# Mutating a minibinder against a Micrococcales 5-formyltetrahydrofolate cyclo-ligase

The binder covered a surface of 5-formyltetrahydrofolate cyclo-ligase from Micrococcales where strand leucines lie among loops bearing prolines, aromatic rings and charged side chains. All structures and binding effects below were computed, and none was measured.

Target sequence: MADVVETIPEVGAAACVATYAARPSEPGTLDVLERLAARGARVLLPVLGAGLQRDWAEYAGPSDLQVRAPGRPPEPGTPPLGPEALAHADVVIAPALAVDTRGVRLGQGGGWYDRALEHTRPGTKVVAVVFPEEVYDAADRPLPVQPHDRPVDAVATPLGWRWLP

Starting 73-residue minibinder: NNRGPDGAITPEELSRLFEETMAKLSRYISPAAIEEKRRRYRYALEHVGIAEAFAIFLQAQRYERYLRRLAEQ

In silico complex, binder last:
């Protein structure tokens, strides 16, 4: 995944990237975390706070990642920064189950990423990561849309990436 | 691949794809686990909306691919 994602101009130039630690059943992102950190970028990862609030913390390397509960993605051990910390991200790399060519992203339920993305600066690009078969041609197979969903700007797979309209 | 009235997937086609995935998963997980996934899918389709039902289908499809790859190791 890193070889693809780093060729995205906004990712290659970013001083701060908000992303996630992929689960084994997802397209892998751990190489992305390592490459961004190795070039001196600040990497923000989700941390689940009290209740249902999504929070952010700095990635401090693979040995700092902790699985806090079975089936949950790994979280950094660094102090939580608050949901507003996403405003520091120059680009966001988000998980998805599917993306269509309109930029519609279908994520795991609850709308957590859509609410988190409210904290980005205007114009911050959002890249969704999926498997190649999870990119849908919206002219033929449009994904279902919810009214509050934020469209993504690009899609990345292990095979390549592209901008979406 | 289904061509519904407005190009969107119909509930009938989505349910067919979901049941195909359940048939594949039955090789790897228990009948009780399959029935729990069916119950969550039906609830979503009937009471939440087609986007949630579609998400449940996609999660199951990813899980089947993952379990199949583990079994091939």

The starting design bound through its third helix (helix 3). Its Ala51, Phe54 and Leu58 met largely hydrophobic target surface, Arg62 and Arg65 faced target glutamates, and Tyr66 rested on target Pro24 and Ser25. Each round was built on and compared with the best design so far, called the parent. All mutations were in the binder.

## Round 1

With tyrosine in place of Phe54, valine in place of Ala55 and alanine in place of Arg62, predicted affinity was lower. Arg62 had formed a salt bridge with target Glu134, hydrogen-bonded to the Ala96 backbone and packed against Leu97 and Phe131; alanine only grazed Glu134. Tyr54 gained a hydrogen bond to target Arg141 but lost contact with Tyr136. The shortened side chain at 62 was a plausible cause, and the starting design remained the parent.

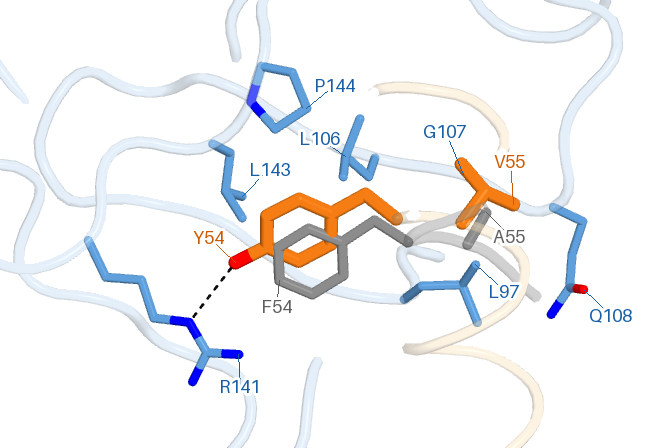
Tyr54 and Val55 near target Leu97, Leu106, Arg141 and Pro144, with old side chains gray, new ones orange and target residues blue. Throughout, dashed lines are the polar contacts of just the one model drawn; the discussion ignores those that don't recur across predictions.

## Round 2

Asparagine in place of loop residue Gly7, tryptophan in place of Phe54 and aspartate in place of Arg62 severely impaired predicted binding. No reliable binding pose emerged. Aspartate would face the like charge of target Glu134, and tryptophan might crowd the patch of target Leu106, Tyr136, Leu143 and Pro144 that phenylalanine had covered.

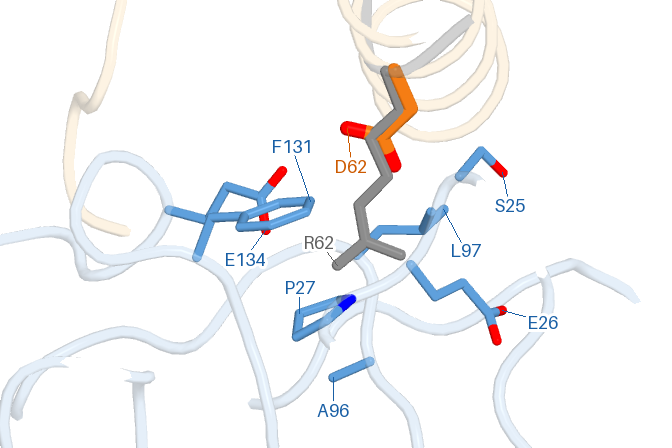
Aspartate in place of Arg62, laid onto the parent's pose near target Ala96, Phe131 and Glu134.

## Round 3

Glutamine, valine, alanine and lysine in place of Asn1, Ala55, Leu58 and Arg65, respectively, were detrimental to predicted binding. Lys65 kept the salt bridge to target Glu133 but not the one to Glu134. Ala58 still touched target Leu97, though with less hydrophobic surface to offer, and Val55's new packing against Leu97 and Leu106 apparently did not compensate. Position 1 made no lasting contact.

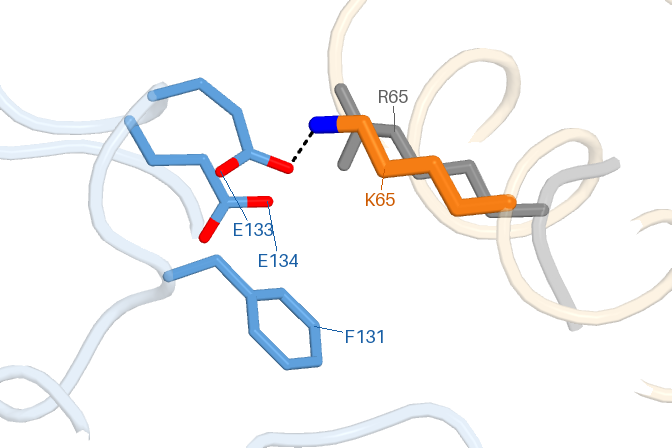
Lysine in place of Arg65 beside target Phe131, Glu133 and Glu134.

## Round 4

With leucine in place of both Ala8 and Arg62, isoleucine in place of Ala51 and tryptophan in place of Glu52, the binder was predicted to underperform the parent badly. Its placement was uncertain. Leucine could supply neither of Arg62's polar interactions, and isoleucine may have been too bulky where Ala51 had met target Pro144 and Gln146.

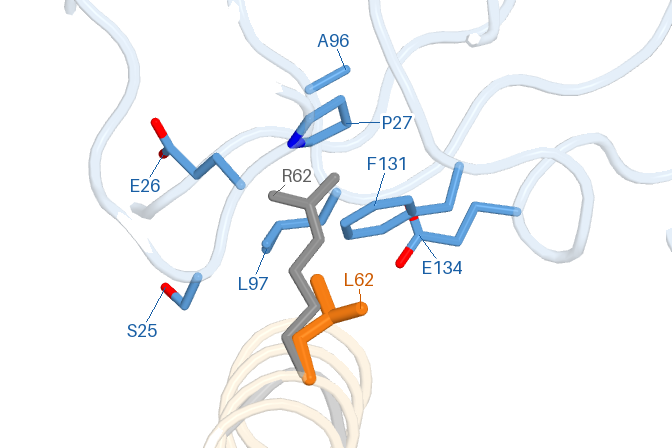
Leucine in place of Arg62, overlaid on the parent's pose near target Ala96, Leu97 and Glu134.

## Round 5

The variant with aspartate, alanine, lysine and proline in place of Glu52, Leu58, Gln59 and Arg65 was a much weaker predicted binder, without a dependable pose. Proline would remove the salt bridges to target Glu133 and Glu134 and probably distort helix 3. Both Leu58 and Gln59 had packed against target Leu97, so that contact was also at risk.

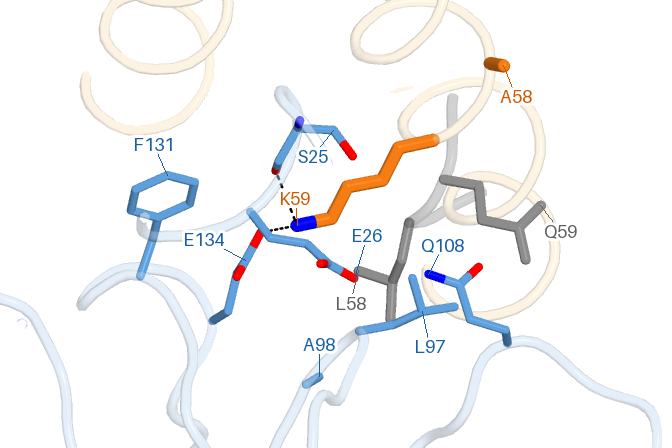
Lys59 and Ala58 with target Leu97, Ala98 and Gln108.

## Round 6

Against the parent, valine in place of Leu58, asparagine in place of Gln59 and methionine in place of Arg62 were computed to be far worse. The complex could not be modelled with confidence. All three original side chains had touched target Leu97. Methionine approaches arginine in length but has no charge to pair with target Glu134.

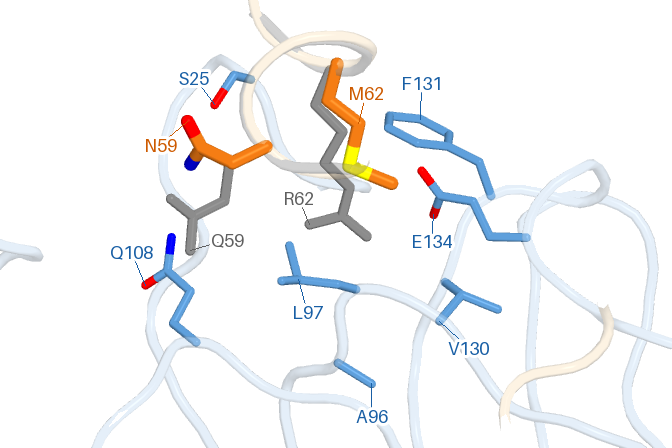
Met62 and Asn59, laid onto the parent's pose near target Leu97, Gln108 and Glu134.

## Round 7

Following the introduction of aspartate in place of Glu52, isoleucine in place of Phe54 and leucine in place of Arg62, predicted affinity was far lower. No firm pose was found. Glu52 had only brushed target Gly109, so the likelier causes were the loss of Phe54's broad ring and of Arg62's charge.

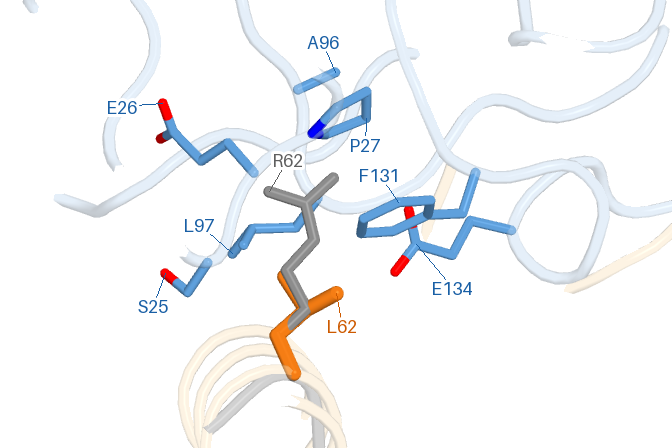
Leucine in place of Arg62, superimposed on the parent's pose beside target Leu97, Phe131 and Glu134.

## Round 8

Introducing serine, leucine, lysine and asparagine in place of Gly7, Phe54, Arg62 and Tyr66 greatly impaired modelled binding and left the pose unresolved. Lysine kept the charge but lacks arginine's branched tip, which may be needed to reach target Glu134 and the Ala96 backbone together. Asparagine also offered less surface than tyrosine to target Pro24 and Ser25.

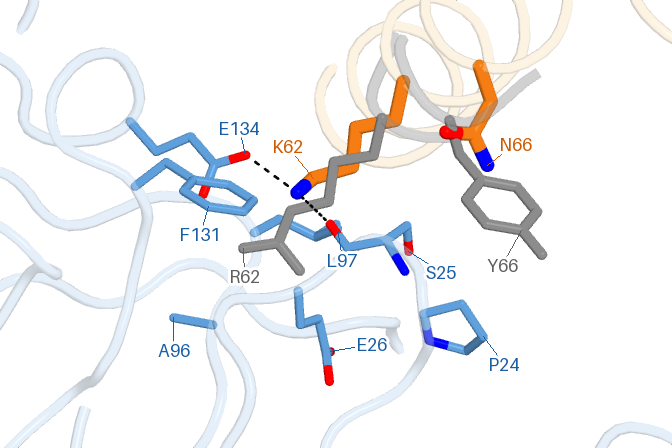
Lys62 and Asn66 with target Pro24, Ser25, Ala96 and Glu134.

## Round 9

Methionine in place of Phe54, histidine in place of Tyr63 and glutamate in place of Arg69 were together beneficial for predicted binding. Flexible, hydrophobic Met54 retained the packing against target Leu106, Tyr136, Leu143 and Pro144. Arg65 shifted onto target Phe131, keeping its salt bridge to Glu133 but losing the one to Glu134. Positions 63 and 69 made no stable target contact, so the contacts did not explain the gain. This variant became the parent.

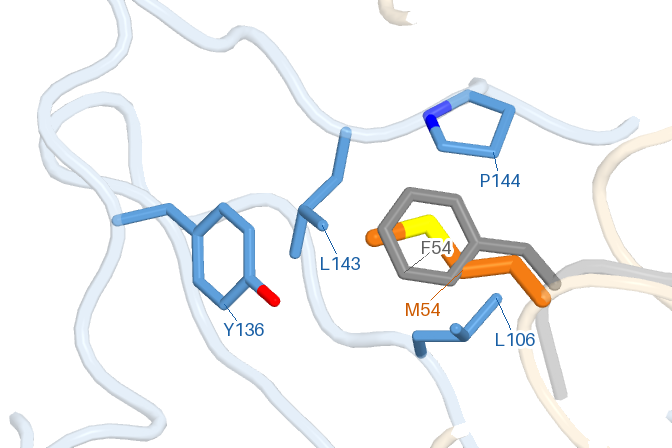
Methionine in place of Phe54 among target Leu106, Tyr136, Leu143 and Pro144.

## Round 10

With alanine in place of Gly4, arginine in place of both Ala8 and Gln61, and phenylalanine in place of Met54, the binder was predicted to outbind the parent. Arg61, on helix 3, hydrogen-bonded to target Tyr136, which glutamine had not done, while Phe54 covered the same patch as methionine.

The binder's N-terminal loop also engaged target Arg141: the Gly7 backbone hydrogen-bonded to it and Ile9 packed against it, although Arg3 brought a like charge close. Ala4 made no steady contact, and Arg8 only a faint one. The wider interface may explain the gain, but no single mutation could be credited. All four were carried forward.

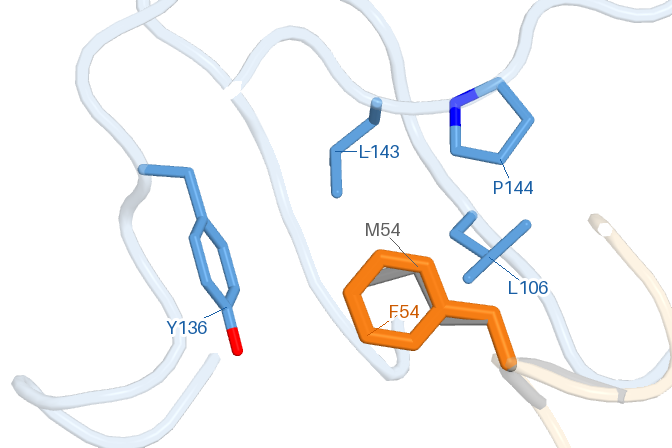
Phenylalanine in place of Met54 among target Leu106, Tyr136, Leu143 and Pro144.

## Round 11

The variant with isoleucine in place of Gly7, serine in place of Glu52 and leucine in place of Ala55 was a far weaker predicted binder. Ile7 packed against target Pro144 instead of hydrogen-bonding to Arg141, and binder Arg3 lost its salt bridge and backbone hydrogen bond to target Asp140. A side chain at 7 probably rearranged the loop. New contacts, including Leu55 against target Leu106, did not make up the loss.

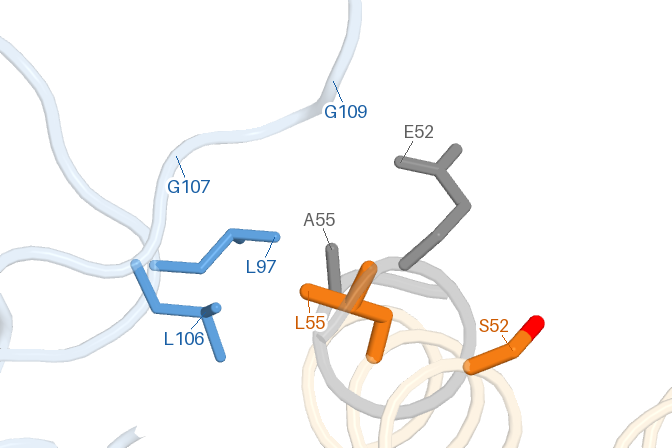
Leu55 and Ser52 near target Leu97, Leu106 and Gly109.

## Round 12

Relative to the parent, threonine, asparagine, glutamine and arginine in place of Ile9, Ala55, Arg65 and Tyr66 were predicted to be much worse. No trustworthy pose resulted. Glutamine could not form a salt bridge with target Glu133, and the mutations at 9 and 66 made the side chains facing target Arg141 and Pro24 more polar, probably weakening both ends of the interface.

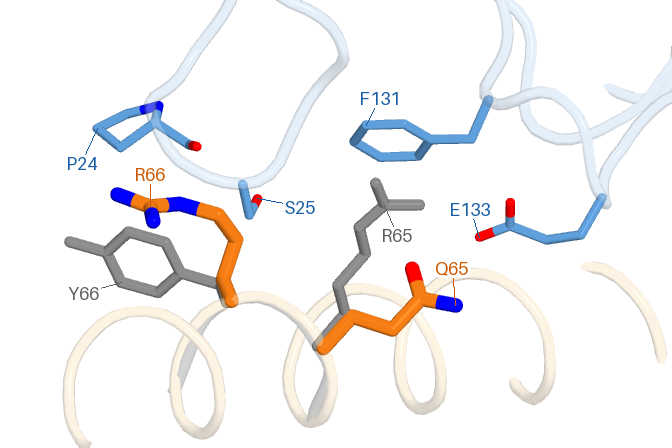
Arg66 and Gln65, laid onto the parent's pose near target Pro24, Ser25, Phe131 and Glu133.

## Round 13

With arginine in place of Ile9, glycine in place of Ala55 and lysine in place of Arg62, computed affinity fell sharply. The pose was again uncertain. Arg9 would set a positive charge against target Arg141, and glycine could loosen helix 3. As in round 8, lysine at 62 accompanied a large loss, though other mutations were present both times.

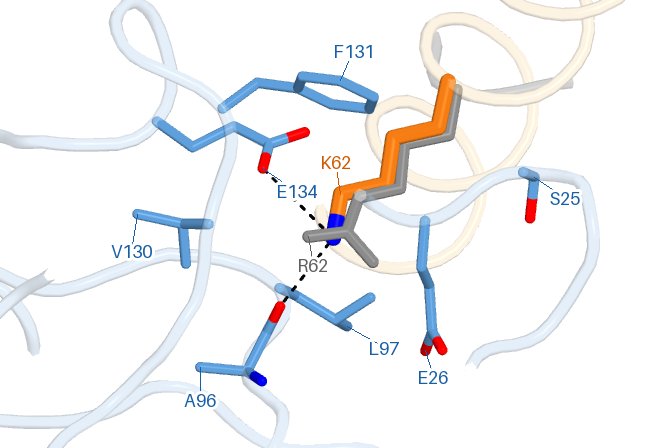
Lysine in place of Arg62 near target Ala96, Leu97, Phe131 and Glu134.

## Round 14

When introduced together, alanine, lysine, histidine and leucine in place of Gly7, Leu58, Arg62 and Tyr66 strongly impaired predicted binding. No convincing complex formed. Lys58 would put a charge against hydrophobic target Leu97, while histidine, shorter than arginine and mostly neutral, would be a poor partner for target Glu134.

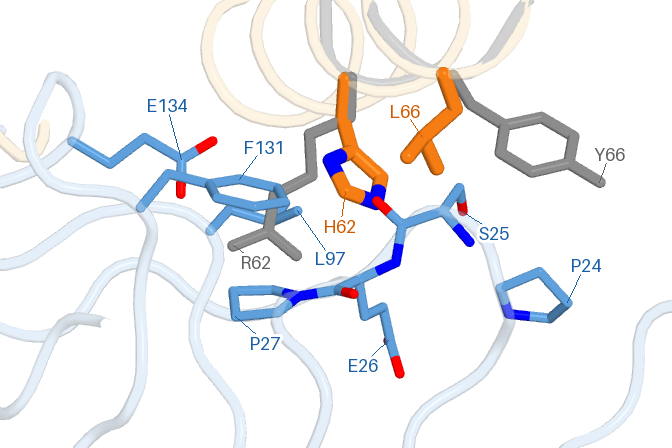
His62 and Leu66, overlaid on the parent's pose near target Pro24, Ser25 and Glu134.

## Round 15

Tyrosine in place of both Ala51 and Arg62, with glutamate in place of Arg65, was highly detrimental to predicted binding. The binder had no well-defined pose. Both positive charges facing target Glu133 and Glu134 were gone, and Glu65 would be expected to repel that pair. Tyr51 may also have crowded target Pro144.

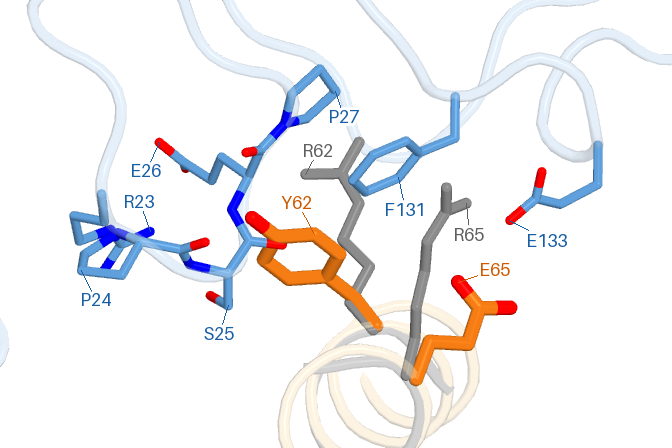
Tyr62 and Glu65, laid onto the parent's pose near target Ser25, Phe131 and Glu133.

## Round 16

With glycine in place of Ala51, lysine in place of Glu52 and aspartate in place of Gln59, the binder roughly matched the parent in predicted binding. Gly51 gave up the packing against target Pro144 and Gln146, and Asp59 that against Leu97. Lys52 hydrogen-bonded to the backbone of target Gln108, and Asp59 also bonded to that residue. These changes may have offset one another, and the parent was kept.

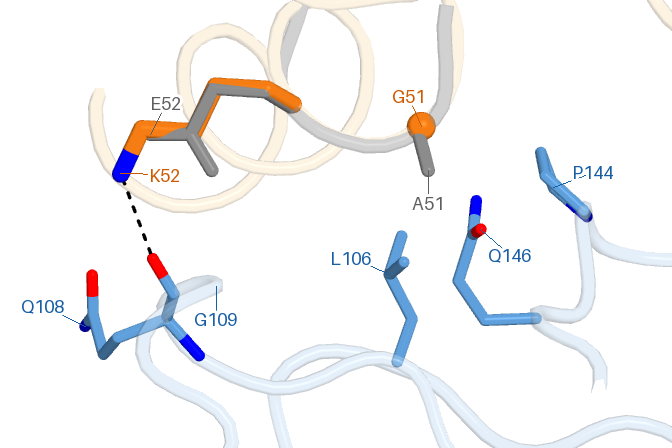
Gly51 and Lys52 near target Gln108, Gly109, Pro144 and Gln146.

## Round 17

The variant with tyrosine, glutamate, valine and phenylalanine in place of Arg3, Ala51, Phe54 and Arg62 was a much weaker computed binder and lacked a credible pose. It removed the arginines paired with target Asp140 and Glu134, and valine was probably too small to span the patch from target Leu106 to Pro144.

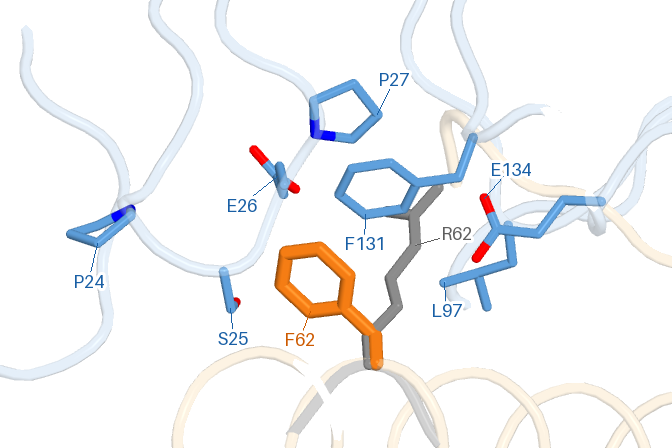
Phenylalanine in place of Arg62, superimposed on the parent's pose near target Leu97, Phe131 and Glu134.

## Round 18

Compared with the parent, glycine in place of Arg8, tyrosine in place of Phe57 and methionine in place of Gln59 were predicted to be about equivalent. Met59 added packing against target Gln108 to that against Leu97, and position 57 stayed clear of the target. Gly7 lost its hydrogen bond to target Arg141 and Phe54 its contact with Tyr136, suggesting that neither interaction was indispensable. The mutations were not retained.

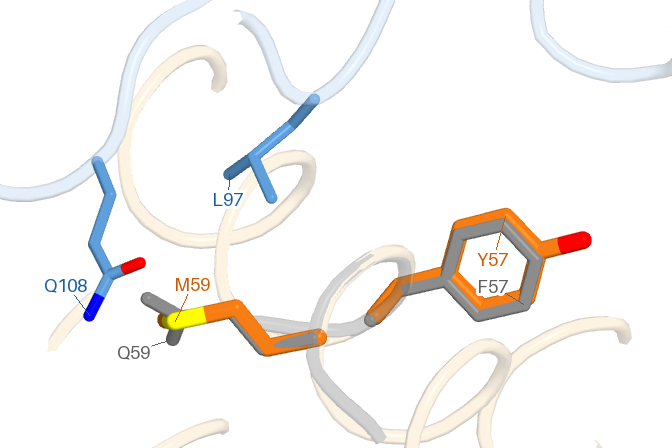
Met59 and Tyr57 with target Leu97 and Gln108.

## Round 19

With valine in place of Gly7, alanine in place of Ile9 and isoleucine in place of Phe54, predicted affinity was far lower. Ile54 reached target Leu106 and Pro144 but no longer Tyr136 or Leu143. Val7 packed against those two residues and Arg141, while Ala9 lost contact with the target. Binder Arg3 and Glu13, the latter on helix 1, lost their salt bridges to target Asp140 and Arg141, respectively. As in round 11, a branched side chain at 7 appeared to displace the loop.

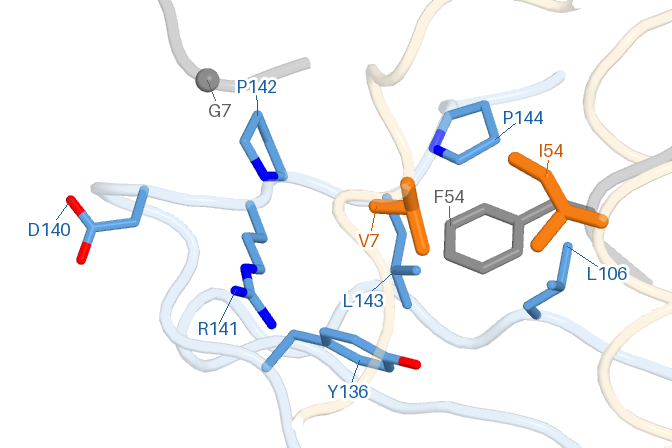
Ile54 and Val7 near target Leu106, Tyr136, Arg141, Leu143 and Pro144.

## The final design and what the predictions favor

The best design came from round 10. It had a confidently modelled interface and was predicted to bind far better than the start, from which it differed by Ala4, Arg8, Arg61, His63 and Glu69.

Final sequence: NNRAPDGRITPEELSRLFEETMAKLSRYISPAAIEEKRRRYRYALEHVGIAEAFAIFLQARRHERYLRELAEQ

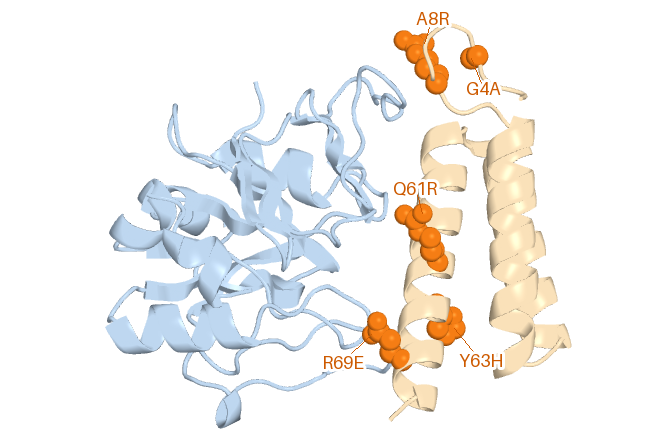
The final complex, with the target pale blue, the binder pale orange and side chains that differ from the start as orange spheres.

Because mutations always came in groups, preferences at single positions are inferences. The predictions favor a helix with phenylalanine or methionine at 54, covering target Leu106, Tyr136, Leu143 and Pro144, flanked by small residues at 51 and 55 and followed by leucine at 58 against target Leu97. They favor arginine at 62 for target Glu134 and the Ala96 backbone, since every variant lacking it fared worse. Arginines at 65 for target Glu133 and at 61 for Tyr136, and tyrosine at 66 over Pro24 and Ser25, complete this face. Positions 52 and 59 appear more permissive.

Outside that helix, the predictions favor Arg3 paired with target Asp140, glycine at 7, and Ile9 and Glu13 against target Arg141. They argue against any side chain at 7, branched aliphatic residues or larger rings at 54, bulk at 51, proline within helix 3, and acidic residues facing the target's two glutamates.